# Fitting a minibinder to a glycine-rich loop and its neighbours

How does a helical binder grip a loop that offers more backbone than side chain? That is the problem on this FeS cluster biogenesis domain-containing protein from Lacticaseibacillus pantheris. Glycines leave polar backbone groups exposed, while aspartates lie close to tyrosines and methionines, so polar and greasy surfaces need partners side by side.

The target sequence: MINMEIRFDDATSKFIQDRLGDNKLLLTFEDGVGPYSQHAMMHMQTQFTVNIVKPDADTSDYDLTINSNLGPVLVKGYSSDYLDPHLSLHNNASDGSWSLHGDVGVLDDDVHFIDFITNERK

The starting minibinder, 81 residues long: MLTEDELWERYHEHAQRLVDAWKRLGPDSRAARKIFLRALEELREAYLDYLEYGDFDFDAEAERILARARGEIEEVVRAAA

Predicted structure:
Amino acid sequence: MINMEIRFDDATSKFIQDRLGDNKLLLTFEDGVGPYSQHAMMHMQTQFTVNIVKPDADTSDYDLTINSNLGPVLVKGYSSDYLDPHLSLHNNASDGSWSLHGDVGVLDDDVHFIDFITNERK
Amino acid sequence: MLTEDELWERYHEHAQRLVDAWKRLGPDSRAARKIFLRALEELREAYLDYLEYGDFDFDAEAERILARARGEIEEVVRAAA
């Protein structure tokens, strides 16, 4: 049983809530597995992205659901080996970048947001 | 010599096969999961190495990684049974 949660700070919460609606929120380990991993992320040091997908989108790879202040977040269960029980996502006000933090410190200092609602054709 | 798009397609297919193999052979084994994750990292490294150098047969290297991972997962699952 994995007890894990993520807290989005005020800035990231507002950004996501403005776009989320009734869609699903993902935390994606960028390993090339599944329909939402993109090769551009493989070239960067980005390990994780935050995504939104339609309610009926294929999320079969995301078999772990964790709690957040924005509702449920779907995660690839095996990627939990790279995460901590208490996660937070922070907006860097100076440059607008996002970072993922865990109990041990910064897990990913260049988290990208990807909206698969407006680009669902691809 | 693969284009970047072809390489991505090949990598994506091999990664899916690796995940599928792990799920079939030992998804409840923590040892098997660690073997799977290490193999996935090796596959990603091969992808990045090919992008930079392009001096080897990517599919052959990917198949070698998958075959070794399958064998190791099978061994740890069998040993635990």

All structures here are computed, and each change in binding reflects a model's prediction of the interface, not a measurement. Each candidate carries one or more substitutions in the baseline, the best design so far. Position numbers refer to the binder, and residue names such as D31 belong to the target unless marked otherwise.

## The face shared by the two binder helices

L to K at position 40 replaces a helix 2 leucine that rests against D31. What is the consequence for binding?

Predicted binding is greatly reduced, and the model cannot place the candidate reliably. Lysine might seem a natural partner for aspartate, but F29, V33 and Y78 are also nearby, and burying a charge among them is probably costly.

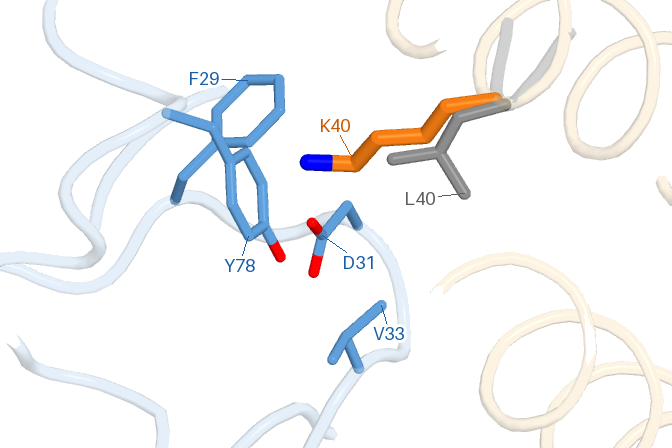
L to K at position 40, laid onto the baseline pose near D31, F29, V33 and Y78, with the old side chain gray, the new one orange and target residues blue. Dashes in these pictures mark polar contacts in a single prediction; only those that persist from model to model count as bonds in the text.

A candidate combines K to A at position 23, K to Q at 34, L to A at 37 and L to H at 48. Leucine 37 packs against Y78, D81 and Y82, while the others only graze D61, D81 and M42, respectively. Should we worry about binding?

Yes, it is predicted to worsen sharply, with no dependable pose. Shrinking position 37 may leave the tyrosines uncovered, though four substitutions share the blame.

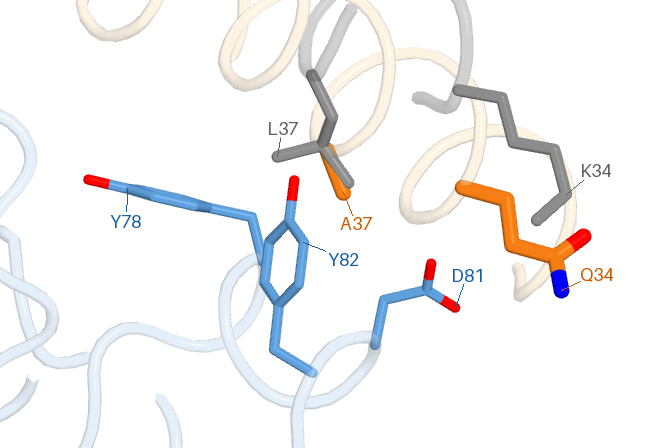
L to A at position 37 and K to Q at 34, beside Y78, D81 and Y82.

Next come W to R at position 8, Q to L at 16 and L to W at 37. The tryptophan lies against G32, Q38, H39 and M42, the glutamine hydrogen-bonds to the G34 backbone, and the leucine covers the tyrosine patch. Where does this candidate land?

It is predicted to fall far below the baseline, and its placement is uncertain. Losing a broad ring, removing a hydrogen-bonding group and crowding the tyrosines could each contribute.

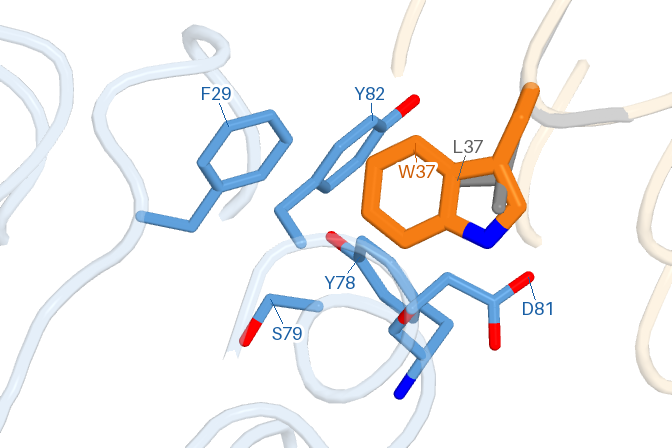
L to W at position 37, laid onto the baseline pose near F29, Y78, D81 and Y82.

What happens with A to L at position 15, where a helix 1 alanine just brushes D31, G32 and V33?

Modelled binding gets much weaker. The leucine packs on G32 and V33, and the binder's E41 reaches Y82, but position 4 loses H39 and position 8 loses Q38. The larger side chain probably wedges helix 1 away from the loop.

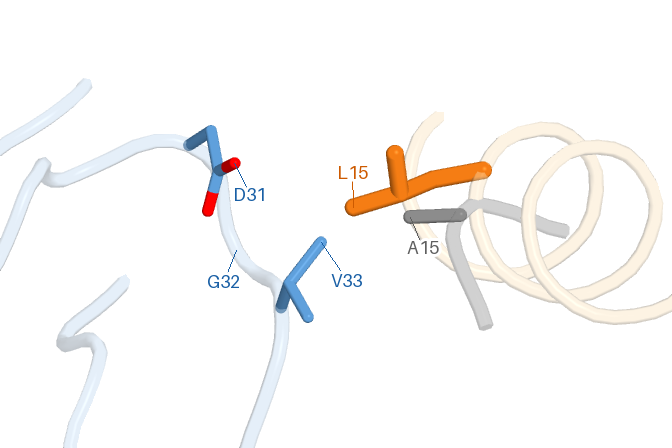
A to L at position 15, facing D31, G32 and V33.

Take Y to A at position 11, K to N at 23 and F to V at 36. The tyrosine bonds to the D31 backbone and packs on D31, G32 and M42; the lysine skims D61; the phenylalanine meets Y78. How does binding respond?

It is expected to drop steeply, and no convincing complex emerges. Removing two aromatic rings at once plausibly hollows out the interface.

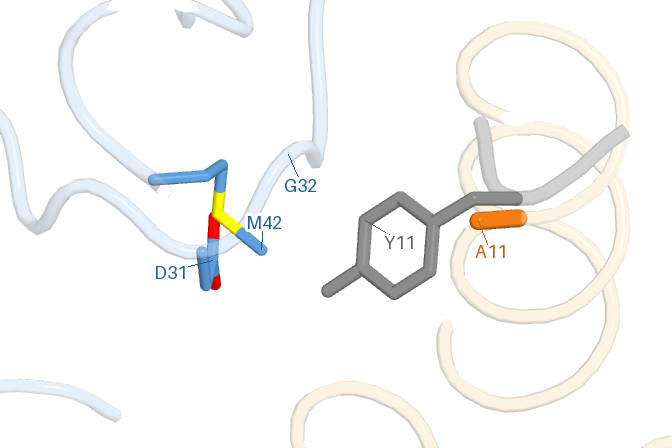
Y to A at position 11, laid onto the baseline pose beside D31, G32 and M42.

## The tyrosine patch and the loop beside it

R to Y at position 33 replaces an arginine that packs on Y78 and forms a salt bridge with D81. Is that cause for concern?

Yes, binding is predicted to worsen. The tyrosine packs on both residues and hydrogen-bonds to the Y78 backbone, but the salt bridge is gone, as is position 4's hold on H39. A neutral ring seems a poor exchange for a charge beside this aspartate.

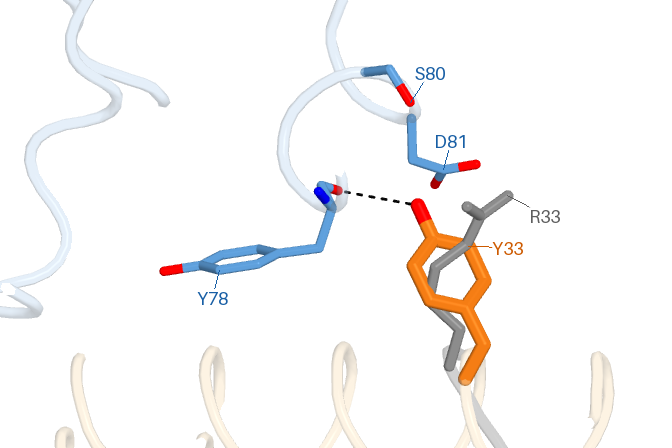
R to Y at position 33, with Y78, S80 and D81.

Consider E to R at position 4, R to E at 30, L to Y at 37 and L to M at 48. Glutamate 4 touches and hydrogen-bonds to H39, position 30 has no lasting contact, leucine 37 covers Y78, D81 and Y82, and leucine 48 grazes M42. Where do these leave the candidate?

The prediction puts it far below the baseline, without a trustworthy pose. A bulky ring may not fit at 37, but two charge reversals cloud that reading.

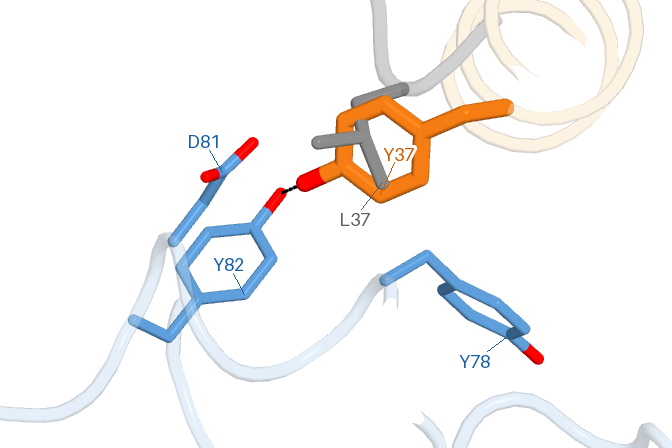
L to Y at position 37, beside Y78, D81 and Y82.

What happens with A to G at position 15, L to Q at 37 and Y to L at 47? The alanine sits lightly on the loop, the leucine meets the tyrosine patch, and tyrosine 47 packs on M42 and hydrogen-bonds to H43.

Predicted binding becomes far weaker, and the binder finds no settled position. Glycine tends to loosen helices, glutamine is more polar than leucine, and leucine cannot bond to H43; any of these could matter.

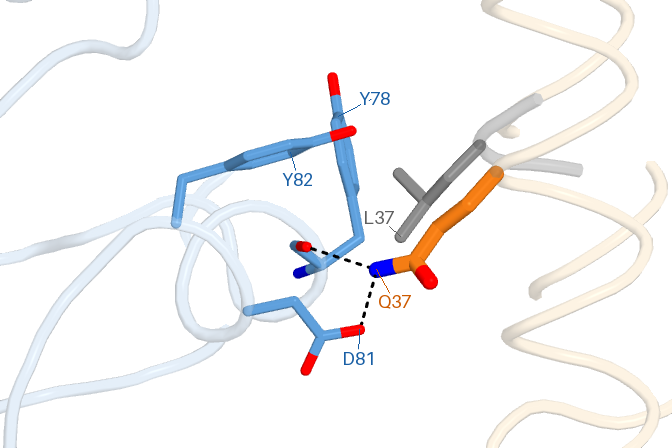
L to Q at position 37, facing Y78, D81 and Y82.

What is the effect of A to T at position 15, R to K at 30 and L to W at 37? The old residues respectively skim the loop, make no regular contact, and pack on Y78, D81 and Y82.

Computed binding is heavily reduced, again with no reliable pose. Branched threonine and bulky tryptophan may both overfill their spaces, although neither is tested alone.

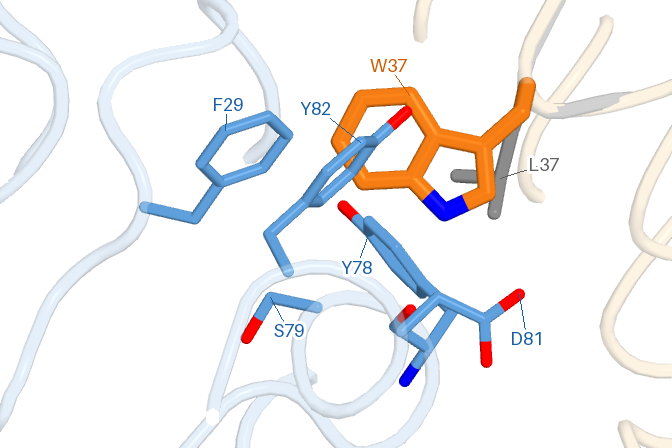
L to W at position 37, laid onto the baseline pose among F29, Y78, S79, D81 and Y82.

## Helix 1 along the glycine-rich loop

V to Y at position 19 replaces a valine that touches only V33. Should we worry about binding?

No, it is predicted to improve, and this candidate becomes the baseline. The tyrosine keeps V33, extends to Y78 and D61, and hydrogen-bonds to D61. Elsewhere, the binder's K23 pairs with D63 and its L40 reaches V33, while position 4 loses its bond to H39. A ring with a polar tip seems well matched to a greasy stretch ending in an aspartate.

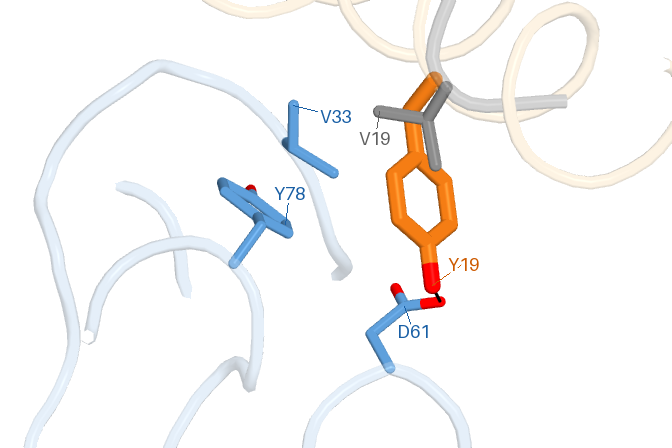
V to Y at position 19, with V33, D61 and Y78.

Now come E to D at position 4, Y to H at 11, H to R at 12 and Q to N at 16. In this baseline, the glutamate packs on H39 and bonds to H43. The other three bond to the backbone of D31, G32 and G34, respectively, and the tyrosine also packs on D31, G32 and M42. Where does the candidate land?

It lands above the baseline in predicted binding, and all four substitutions carry forward. Histidine 11 keeps the D31 bond and touches M41. Arginine 12 packs on G32 and bonds to the backbone of G34 and S37, while asparagine 16 bonds to that of G32 and G34 and touches V33. Aspartate 4 has no stable contact, and the salt bridge to D63 disappears. Fuller pairing with the exposed backbone probably outweighs these losses, though no single substitution can be credited.

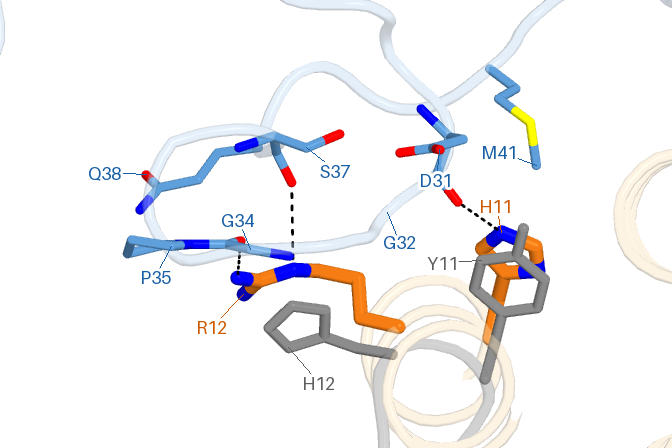
H to R at position 12 and Y to H at 11, near D31, G32, G34, S37 and M41.

## Helix 2 beside the target's methionines

What happens with L to M at position 37, R to M at 44 and E to Q at 45? The leucine now packs on Y78 and D81. The arginine lies against the target's M41 and M44 and bonds to the backbone of its M44 and Q45, while the glutamate touches its M44.

Modelled binding improves, and this becomes the baseline. Methionine 37 covers Y78 and Y82, methionine 44 settles against the target's F29, D31, M42 and Q45, and glutamine 45 hydrogen-bonds to the target's Q45. Flexible, uncharged side chains may follow this uneven surface better, but the gain belongs to the trio.

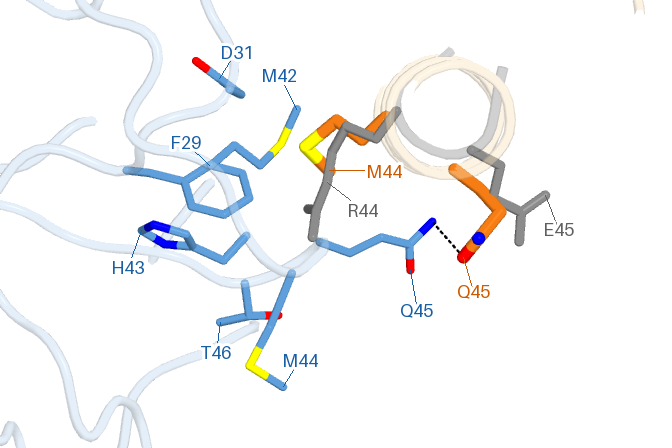
R to M at position 44 and E to Q at 45, near the target's F29, D31, M42, M44 and Q45.

What is the consequence of A to V at position 46, where the alanine has no consistent contact with the target?

Predicted binding is essentially unaltered, so the baseline keeps alanine. Valine also stays clear of the target, which probably explains the tolerance, although the binder's W8 loses its bond to the Q38 backbone.

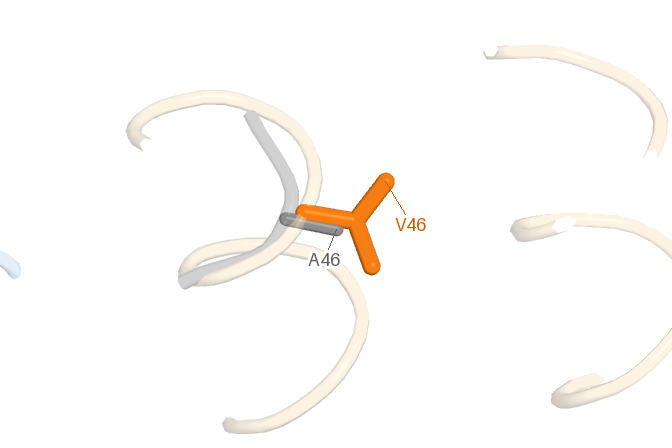
A to V at position 46, with no target residue near enough to be drawn.

## Contacts across both helices

A candidate has W to Q at position 8, H to N at 11, W to I at 22 and R to Y at 33. Tryptophan 8 spans G32, Q38, H39, A40 and M42, and the histidine holds the D31 backbone and touches M42. Tryptophan 22 and the arginine both meet Y78, and the arginine pairs with D81. Is binding at risk?

Yes, it is predicted to worsen greatly, and the pose shifts. Glutamine 8 keeps only H39 and a bond to the A40 backbone, asparagine 11 trades D31 for A40, isoleucine 22 loses contact, and tyrosine 33 merely packs on Y78. Methionine 44 also leaves F29 and D31. Weakening the loop and tyrosine contacts together likely lets the binder slide.

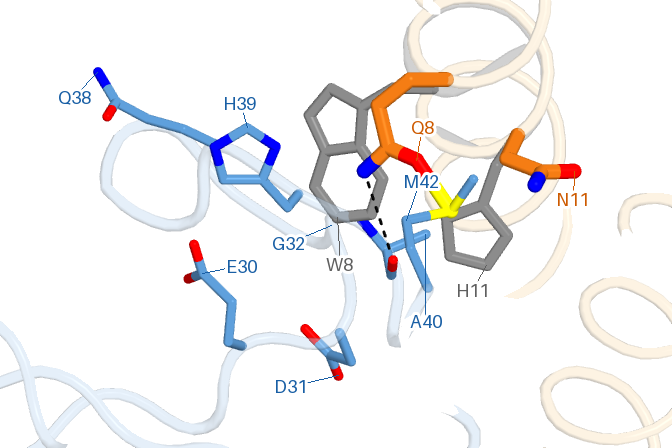
W to Q at position 8 and H to N at 11, near D31, G32, H39, A40 and M42.

Where does a candidate with W to Q at position 8, R to S at 12 and A to L at 15 stand? The tryptophan spreads across the loop, the arginine bonds to the backbone of G32, G34 and S37, and the alanine lightly meets D31, G32 and V33.

It stands far below the baseline in the prediction, with no credible pose. Leucine 15 is already harmful alone, and the smaller residues at 8 and 12 probably give up further grip.

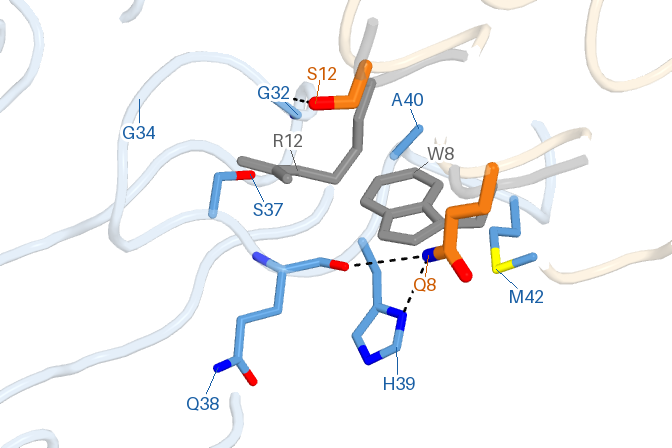
W to Q at position 8 and R to S at 12, near G32, G34, S37, Q38 and M42.

What follows from R to H at position 33, L to F at 40, M to K at 44 and Y to N at 47? The arginine engages Y78 and D81, the leucine meets D31, the methionine rests on the target's F29, D31, M42 and Q45, and the tyrosine touches M42.

Expected binding gets much weaker. Histidine 33 swaps the salt bridge for a hydrogen bond and phenylalanine 40 adds V33, but lysine 44 only skims the target's Q45, T46 and Q47, and asparagine 47 loses contact. Uncovering F29 and M42 is a plausible cause.

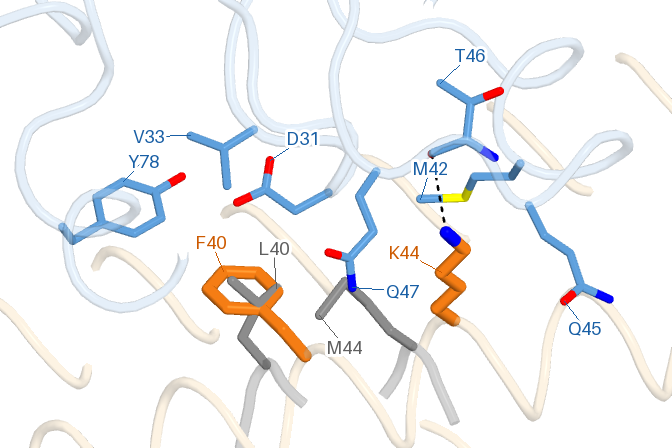
M to K at position 44 and L to F at 40, near the target's D31, V33, M42 and Q45.

How is binding affected by R to F at position 12, M to S at 37, Q to N at 45 and L to F at 48? The arginine holds the loop backbone, and the methionine covers Y78 and Y82. The glutamine bonds to the target's Q45, and the leucine packs on its H43, M44 and Q45.

It is predicted to fall sharply, and the pose is unreliable. Phenylalanine cannot supply arginine's hydrogen bonds, and serine is probably too small to cover the tyrosines, though the effects cannot be separated.

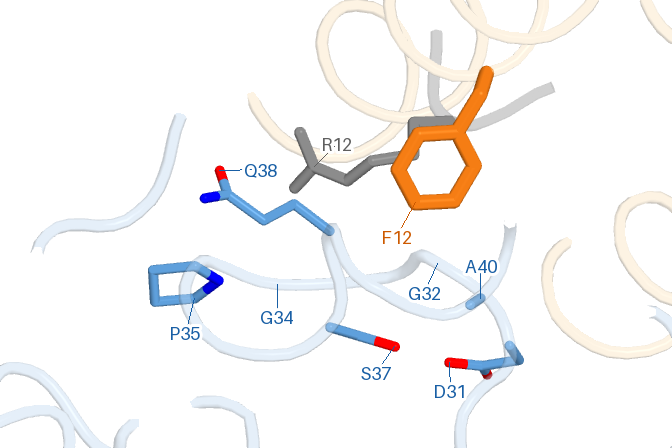
R to F at position 12, beside G32, G34, S37 and Q38.

Consider Y to W at position 19, M to V at 44 and L to M at 48. The tyrosine packs on V33, D61 and Y78 and bonds to D61. The methionine contacts the target's F29, D31, M42 and Q45, and the leucine its H43, M44 and Q45. Should we be concerned?

Yes, binding is predicted to worsen. Tryptophan keeps the packing but loses the D61 bond, and valine reaches only M41. Methionine 48 spreads over the target's M41 through M44, which apparently does not compensate.

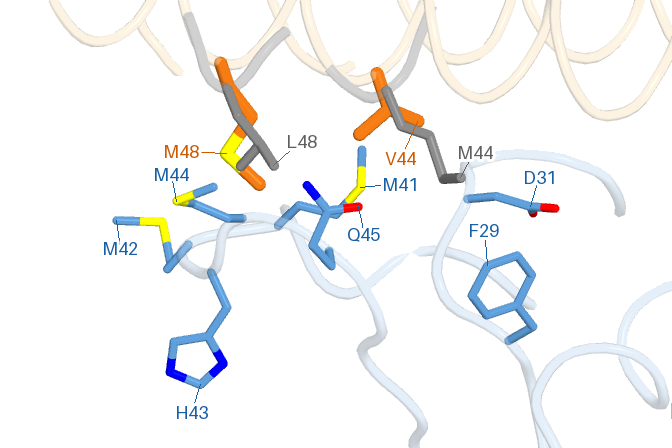
L to M at position 48 and M to V at 44, near the target's F29, M41, M42, H43 and M44.

## The interface as a whole

The best design combines V to Y at position 19, E to D at 4, Y to H at 11, H to R at 12, Q to N at 16, L to M at 37, R to M at 44 and E to Q at 45. It is predicted to bind far better than the start, with a confidently modelled interface.

Its sequence: MLTDDELWERHREHANRLYDAWKRLGPDSRAARKIFMRALEELMQAYLDYLEYGDFDFDAEAERILARARGEIEEVVRAAA

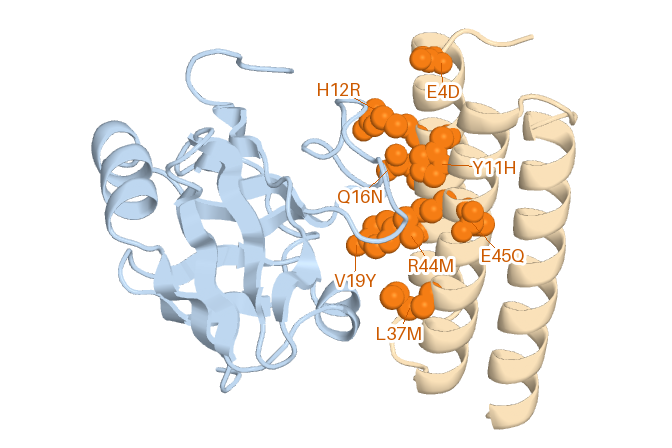
The final complex, with the target pale blue, the binder pale orange and side chains that differ from the start shown as orange spheres.

So what does this target want from a binder? Along the loop, the predictions favor hydrogen-bond donors at positions 11, 12 and 16 to meet the exposed backbone, a broad tryptophan at 8 and a small alanine at 15. At 19 they favor tyrosine, which links V33 and Y78 to D61.

Around Y78 and Y82, they favor aromatic rings at 22 and 36, a medium-sized nonpolar side chain at 37, and arginine at 33 to pair with D81. Toward F29 and the target's methionines, the preferred set is leucine at 40, methionine at 44, glutamine at 45, tyrosine at 47 and leucine at 48. Many of these preferences rest on grouped substitutions and remain tentative.

The clearest things to avoid, each predicted to hurt on its own, are leucine at 15, lysine at 40 and trading the arginine at 33 for tyrosine. Very small, polar or aromatic replacements at 37 also look unfavorable, though they appear only alongside other substitutions.